# Designing a minibinder against a halobacterial ester cyclase

The binder covers a largely hydrophobic surface on an ester cyclase from Halobacteria, where aliphatic and aromatic side chains from several strands meet those of neighboring helices. The binder itself is a helical protein of 72 residues. All structures and binding effects described here are computed, and none has been measured.

Target sequence: MLEQHTDGAVADLEEYVADDVVNHNPVSSDDVEIGDTHGIAAFRRHLEALTTAFPDLRIDVQDMLGEDDRVAVRFVLRGTHEGTLMGIEPTGREITLSVIAIYRFDDGKIAERWGEASR

Starting binder sequence: MIRSFFGVLRLLEMLAGRGGVARELLRRLVELLPEYDEEILEFIDEQARNPAKRRFYEEIRREVEEEIRRRR

The binder's first helix lays Phe5, Val8, Leu11, Leu12, Met14 and Leu15 against this surface. Its second helix adds Val21, Leu25, Arg28 and Leu29 along the target strand that runs from Ile59 to Met64. Each design below is made from, and compared with, the best design so far, called the parent. Substitutions always refer to the binder.

Design 1. With L12K, predicted binding is greatly reduced. In the parent, Leu12 rests against target Ile59 and Phe75, whereas the lysine variant cannot be placed on the target with confidence. The likely cause is the cost of taking a charged amino group out of water and setting it among nonpolar side chains that offer no compensating partner.

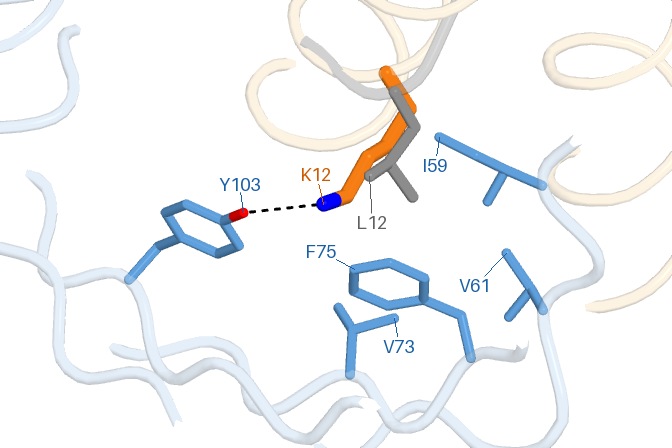
L12K beside target Ile59, Val73 and Phe75, with the old side chain in gray, the new one in orange and target residues in blue. In every panel, a dashed line is a polar contact in that particular model; only those that persist from model to model count as bonds in the text.

Design 2. S4Y+G7T leaves predicted binding essentially unchanged. Tyr4 touches target Phe105, as serine did, and Thr7 settles against target Tyr16, Phe105 and Ile110, which glycine only grazed. Binder Val8 also reaches target Met64, but binder Arg10 loses its salt bridge to target Glu15, and binder Leu11 loses target Tyr16. The gains and losses may cancel, and the parent is retained.

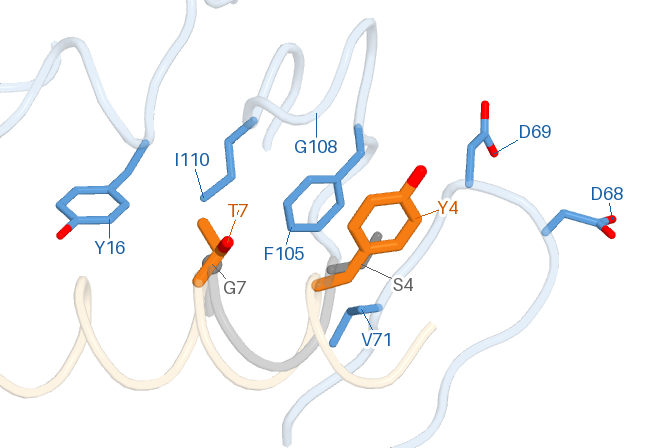
S4Y+G7T with target Tyr16, Val71, Phe105 and Ile110.

Design 3. The R28I+R55D design is predicted to bind more weakly. In the parent, Arg28 donates hydrogen bonds to the backbone of target Val61 and Gln62, while Arg55, on the fourth helix, has no lasting contact with the target. An isoleucine side chain cannot form such bonds, but with two substitutions and no reliable model of the complex, the cause remains open.

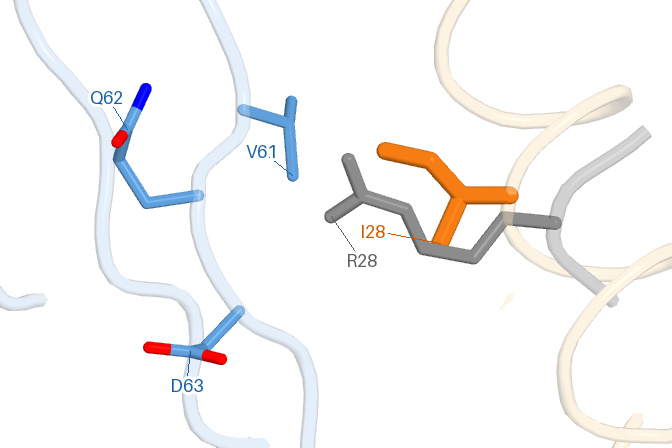
R28I next to target Val61, Gln62 and Asp63.

Design 4. F5L reduces predicted binding. The ring of Phe5, early in the first helix, spans target Met64, Leu65, Gly66 and Val71. Leucine keeps only Met64 and Val71, and binder Leu11 also slips away from target Tyr16. Hydrophobic character alone seems insufficient here, as a broad, flat ring covers a stretch of strand that the smaller side chain cannot.

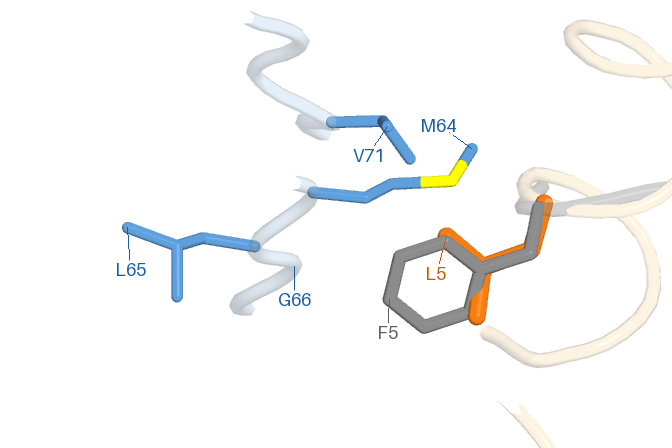
F5L against target Met64, Leu65, Gly66 and Val71.

Design 5. R28F+F56A is predicted to bind worse than the parent. Phe28 trades arginine's backbone hydrogen bonds for contact with target Asp63 and Met64, and binder Val8 also meets Met64. Binder position 56 makes no steady contact before or after, though removing its ring could affect the binder's own packing. Either substitution may be responsible, and the new contacts do not offset the cost.

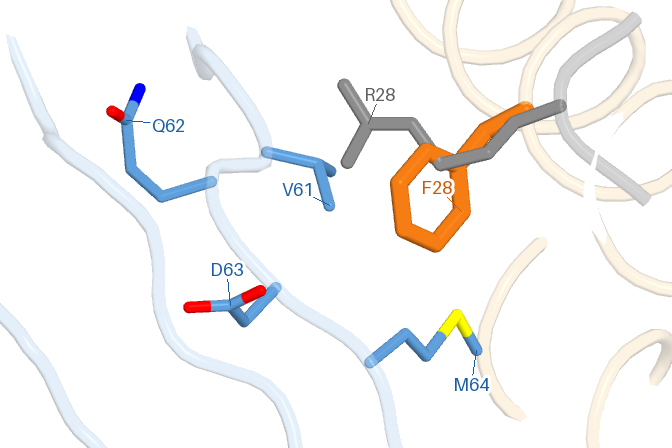
R28F alongside target Val61, Gln62, Asp63 and Met64.

Design 6. With R28E, predicted binding is about the same. Glutamate gives up the hydrogen bonds to target Val61 and Gln62 and finds no stable partner, so those bonds appear dispensable. The losses in designs 3 and 5 may therefore stem from a hydrophobic residue at this position or from the accompanying substitutions. The starting design remains the parent.

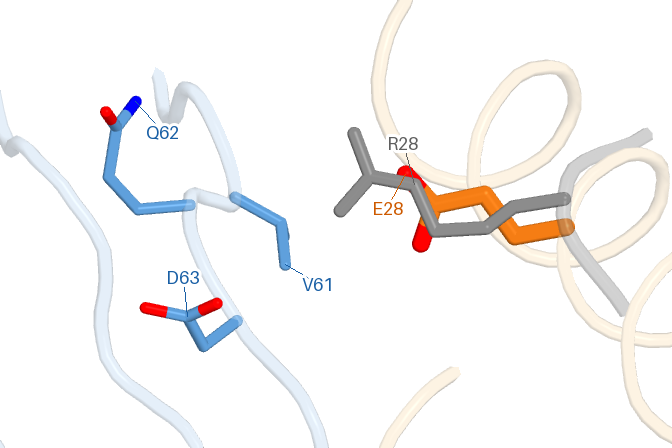
R28E near target Val61, Gln62 and Asp63.

Design 7. V8L+L11V+L15M lowers predicted binding. In the parent's first helix, Val8 contacts target Val71, Tyr103 and Phe105, Leu11 sits among target residues including Phe43 and Leu47, and Leu15 bridges target Leu47 and Ile59. The variant yields no dependable binding pose. All three replacements are hydrophobic, which suggests that shape matters too, although no single one can be blamed.

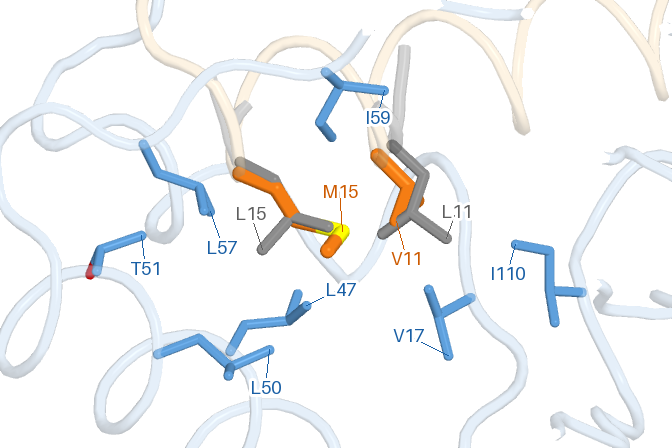
L11V+L15M among target Leu47, Leu50, Ile59 and Ile110.

Design 8. The L15K design is predicted to bind far more weakly. Leu15, at the end of the first helix, lies on target Leu47 and Ile59, and with lysine there no convincing complex emerges. As at position 12, the probable reason is a charge placed where the target presents mainly hydrocarbon.

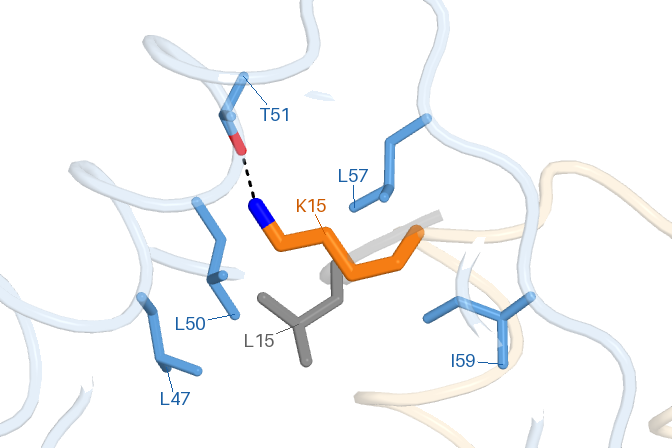
L15K facing target Leu47, Thr51, Leu57 and Ile59.

Design 9. For V8L+A16I+L29M, predicted binding is reduced. The parent's Val8 fits against target Val71, Tyr103 and Phe105, its loop residue Ala16 skims target Leu57 and Ile59, and its Leu29 touches target Met64. Larger side chains at positions 8 and 16 may crowd the interface, but the variant's placement is too uncertain to tell. V8L also appears in design 7, again in combination, so its own effect is unknown.

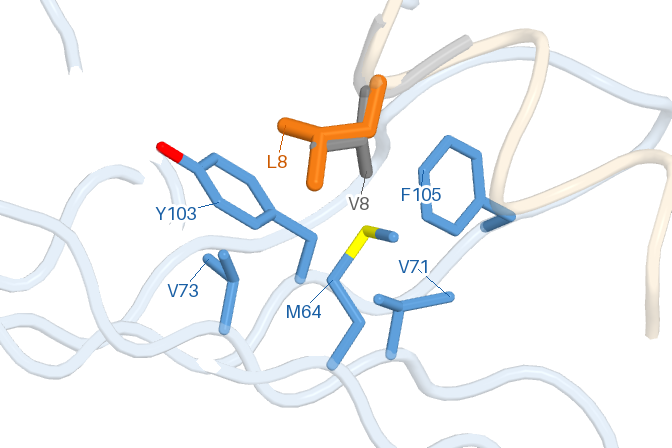
V8L with target Met64, Val71, Tyr103 and Phe105.

Design 10. L11R sharply reduces predicted binding. Binder Leu11 occupies a pocket lined by target Tyr16, Phe43, Leu47, Tyr103 and Ile110. Arginine is longer and ends in a strongly hydrated, charged group, so it probably suits neither the size nor the chemistry of this pocket. No trustworthy bound arrangement is found.

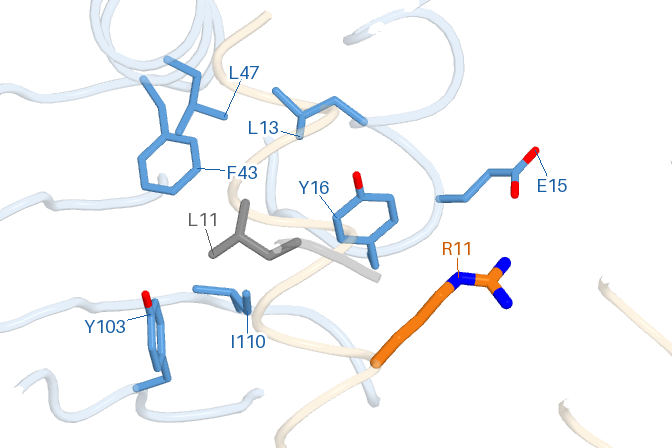
L11R laid onto the parent's pose, with target Tyr16, Phe43, Leu47, Tyr103 and Ile110.

Design 11. With L25F, predicted binding is improved. Leu25, on the second helix, touches target Val61 and Met64. Phenylalanine rests on Met64 in this model, while binder Leu11 loses target Tyr16. The contacts alone do not explain the gain, though aromatic rings often pack favorably against methionine. The L25F design becomes the parent.

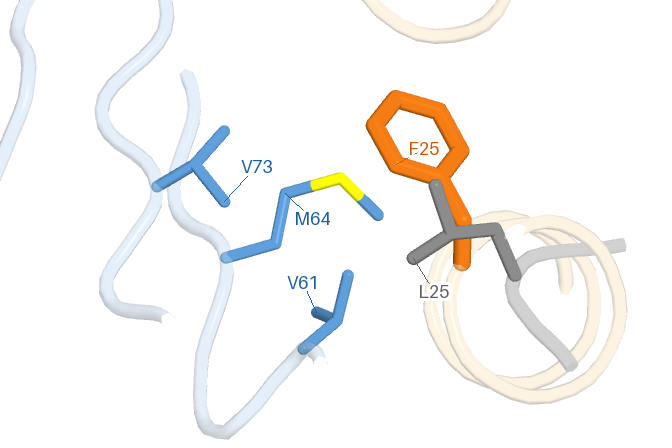
L25F beside target Val61, Met64 and Val73.

Design 12. M1R+L11M+A16L is predicted to bind much worse. In the parent, Met1 only brushes target Asp68 and Ala16 lightly touches target Leu57 and Ile59, while Leu11 is seated against target Phe43, Leu47 and Tyr103. The variant has no well-defined position on the target. A more flexible pocket residue or a bulkier loop could be the cause, but the three effects cannot be separated.

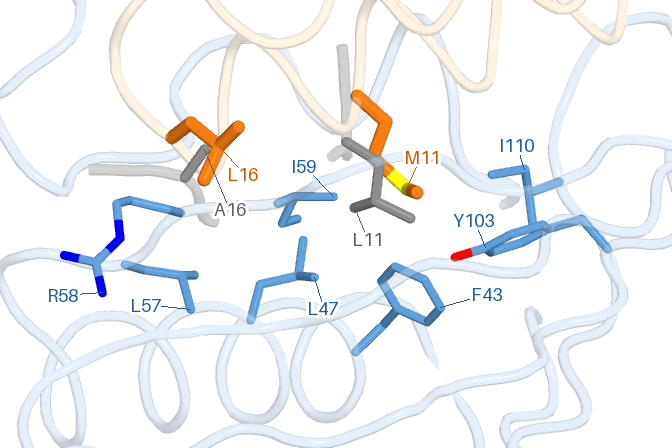
L11M+A16L with target Phe43, Leu47, Leu57, Ile59 and Tyr103.

Design 13. With L29W, predicted binding is strongly reduced. Leu29 packs against target Met64, yet the larger tryptophan hardly touches it. Its rigid double ring presumably does not fit the space that leucine uses. An aromatic residue is favored one helical turn away, at binder position 25, but that preference does not carry over to tryptophan here.

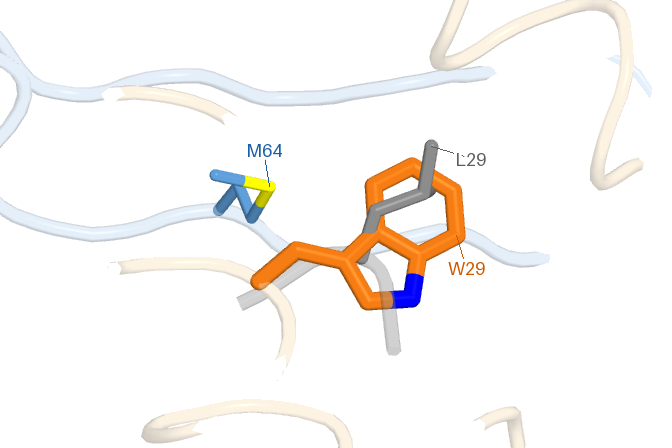
L29W next to target Met64.

Design 14. The S4A design is predicted to bind more tightly. Serine and alanine both contact target Phe105, so the contacts offer no explanation. Alanine favors helix formation and lacks a hydroxyl that needs a hydrogen-bond partner, and either property could help near the start of the first helix. S4A joins L25F in the parent.

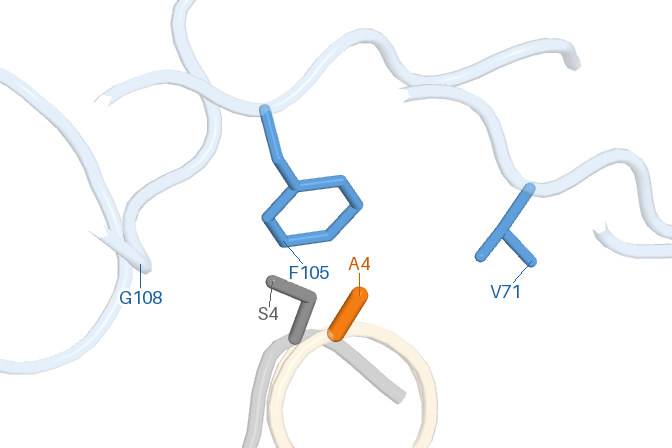
S4A near target Val71, Phe105 and Gly108.

Design 15. G7T+L15I improves predicted binding. Thr7 fills the space left by glycine, meeting target Tyr16, Phe105 and Ile110. Ile15 keeps target Leu47, Leu57 and Ile59 and exchanges Leu50 for Thr51. Binder Gly17 gains a backbone-to-backbone hydrogen bond with target Leu57 and binder Met14 reaches target Ala9, while binder Ala16 loses target Ile59. Thr7 makes the same contacts in design 2 without a net benefit, but neither design isolates it. Both substitutions are carried forward.

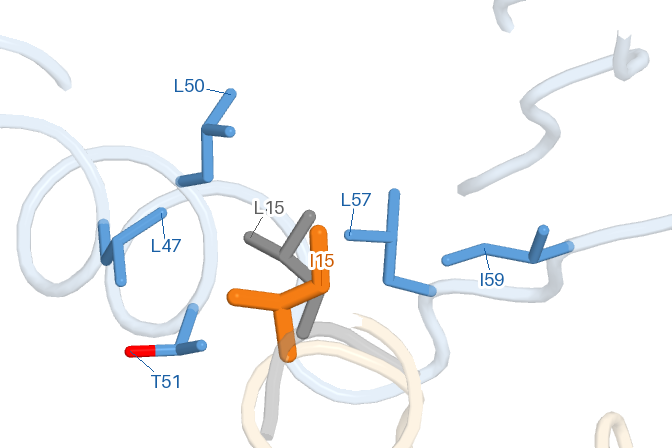
L15I among target Leu47, Leu50, Thr51, Leu57 and Ile59.

Design 16. A4S+R10I+F56V is predicted to bind better. The restored Ser4 still touches target Phe105, Ile10 lies on target Tyr16 as arginine did, and Val56, like phenylalanine, has no steady target contact. Binder Ala16 regains target Ile59, and binder Met14 loses target Ala9. Since alanine is preferred to serine in design 14, the gain plausibly comes from the other two substitutions, perhaps because compact, nonpolar isoleucine suits the tyrosine ring. All three pass into the parent.

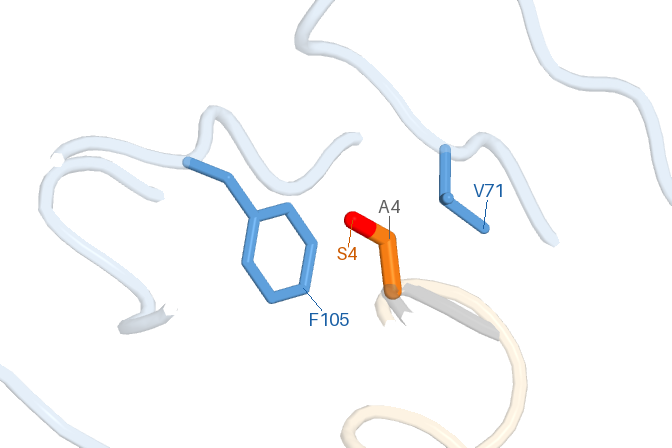
A4S beside target Val71 and Phe105.

Design 17. With S4R+I10R+M14S, predicted binding is reduced. Arg4 hydrogen-bonds to the backbone of target Asp68 and touches target Asp69 and Phe105. Arg10 forms a salt bridge with target Glu15 and a hydrogen bond with target Tyr16. Ser14, however, gives up methionine's packing against target Val10, Leu13 and Tyr16 and scarcely reaches the surface. Polar interactions must compete with water, and here they may not repay the lost hydrophobic contact.

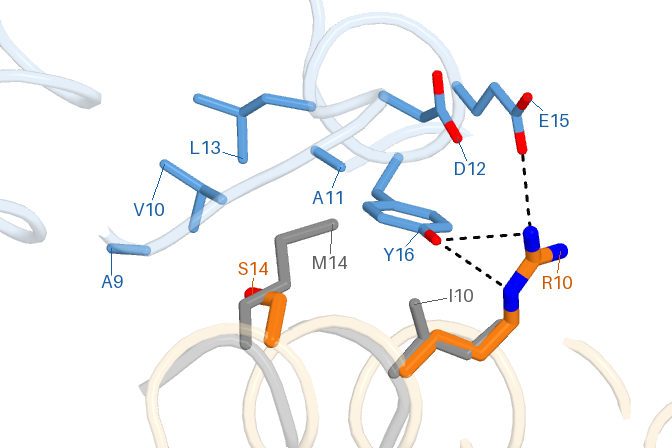
I10R+M14S with target Val10, Leu13, Glu15 and Tyr16.

Design 18. L11F makes little difference to predicted binding. In the current parent, Leu11 contacts target Phe43 and Tyr103. Phenylalanine keeps these and adds target Leu13, Leu47 and Ile110, while binder Glu24 comes to touch target Val61. The pocket apparently accepts a larger hydrophobic group without rewarding the extra contact, and the parent keeps leucine.

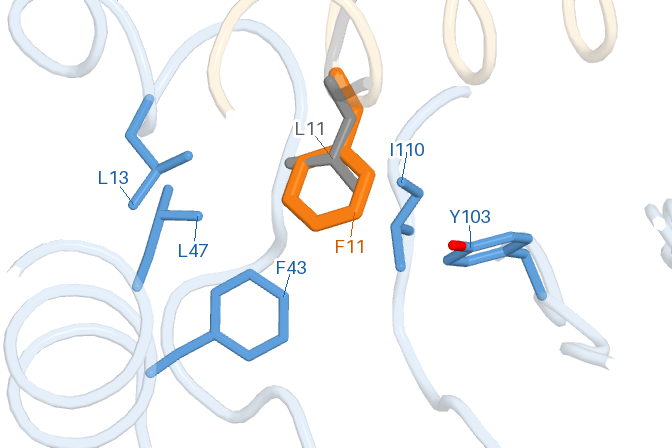
L11F surrounded by target Leu13, Phe43, Leu47, Tyr103 and Ile110.

Design 19. The L11Q+K53E design is predicted to bind far more weakly. Glutamine brings a polar amide to the position where leucine meets target Phe43 and Tyr103, and the complex can no longer be modelled reliably. Binder Lys53, on the fourth helix, has no persistent target contact. Taken with design 10, this points to polarity at position 11, though the charge reversal may contribute.

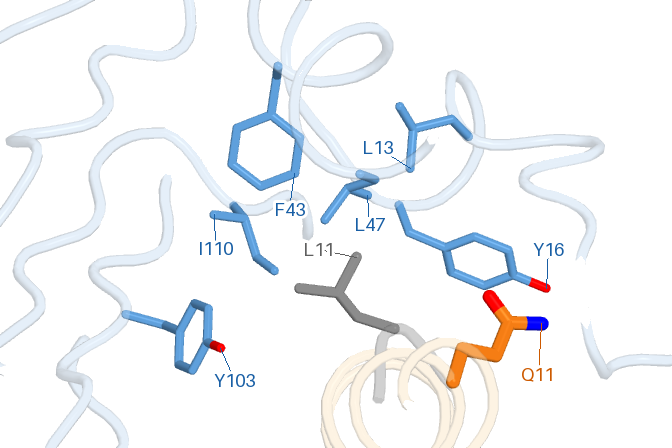
L11Q laid onto the parent's pose, with target Phe43, Leu47, Tyr103 and Ile110.

The best design overall is design 16, which differs from the start by G7T+R10I+L15I+L25F+F56V. It is predicted to bind far better than the starting design, and its interface is modelled with confidence.

Final binder sequence: MIRSFFTVLILLEMIAGRGGVAREFLRRLVELLPEYDEEILEFIDEQARNPAKRRVYEEIRREVEEEIRRRR

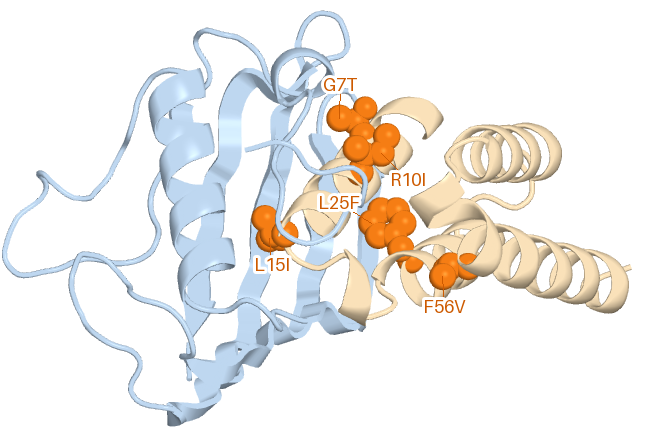
The whole final complex, with the target in pale blue, the binder in pale orange and side chains that differ from the start as orange spheres.

For this target, the predictions favor a continuous, closely fitted hydrophobic face on the binder's first helix. At its center, position 11 takes leucine or phenylalanine against target Phe43 and Tyr103, position 12 takes leucine against target Ile59 and Phe75, and position 15 takes isoleucine or leucine against target Leu47 and Ile59. Phenylalanine is preferred to leucine at position 5, where it covers the target strand from Met64 to Gly66. The best design also keeps Val8 and Met14 and places Thr7 and Ile10 by target Tyr16, although these four positions are tested only in combinations. At position 4, alanine does better than serine in the direct comparison.

On the second helix, the predictions favor Phe25 and Leu29 around target Met64, while binder position 28 accepts either arginine or glutamate. They argue against charged or strongly polar side chains at positions 11, 12 and 15, against tryptophan at position 29, and against giving up hydrophobic packing in exchange for polar bonds at the rim. Added contacts alone do not ensure better predicted binding, so each side chain should match the shape of its site as well as its chemistry.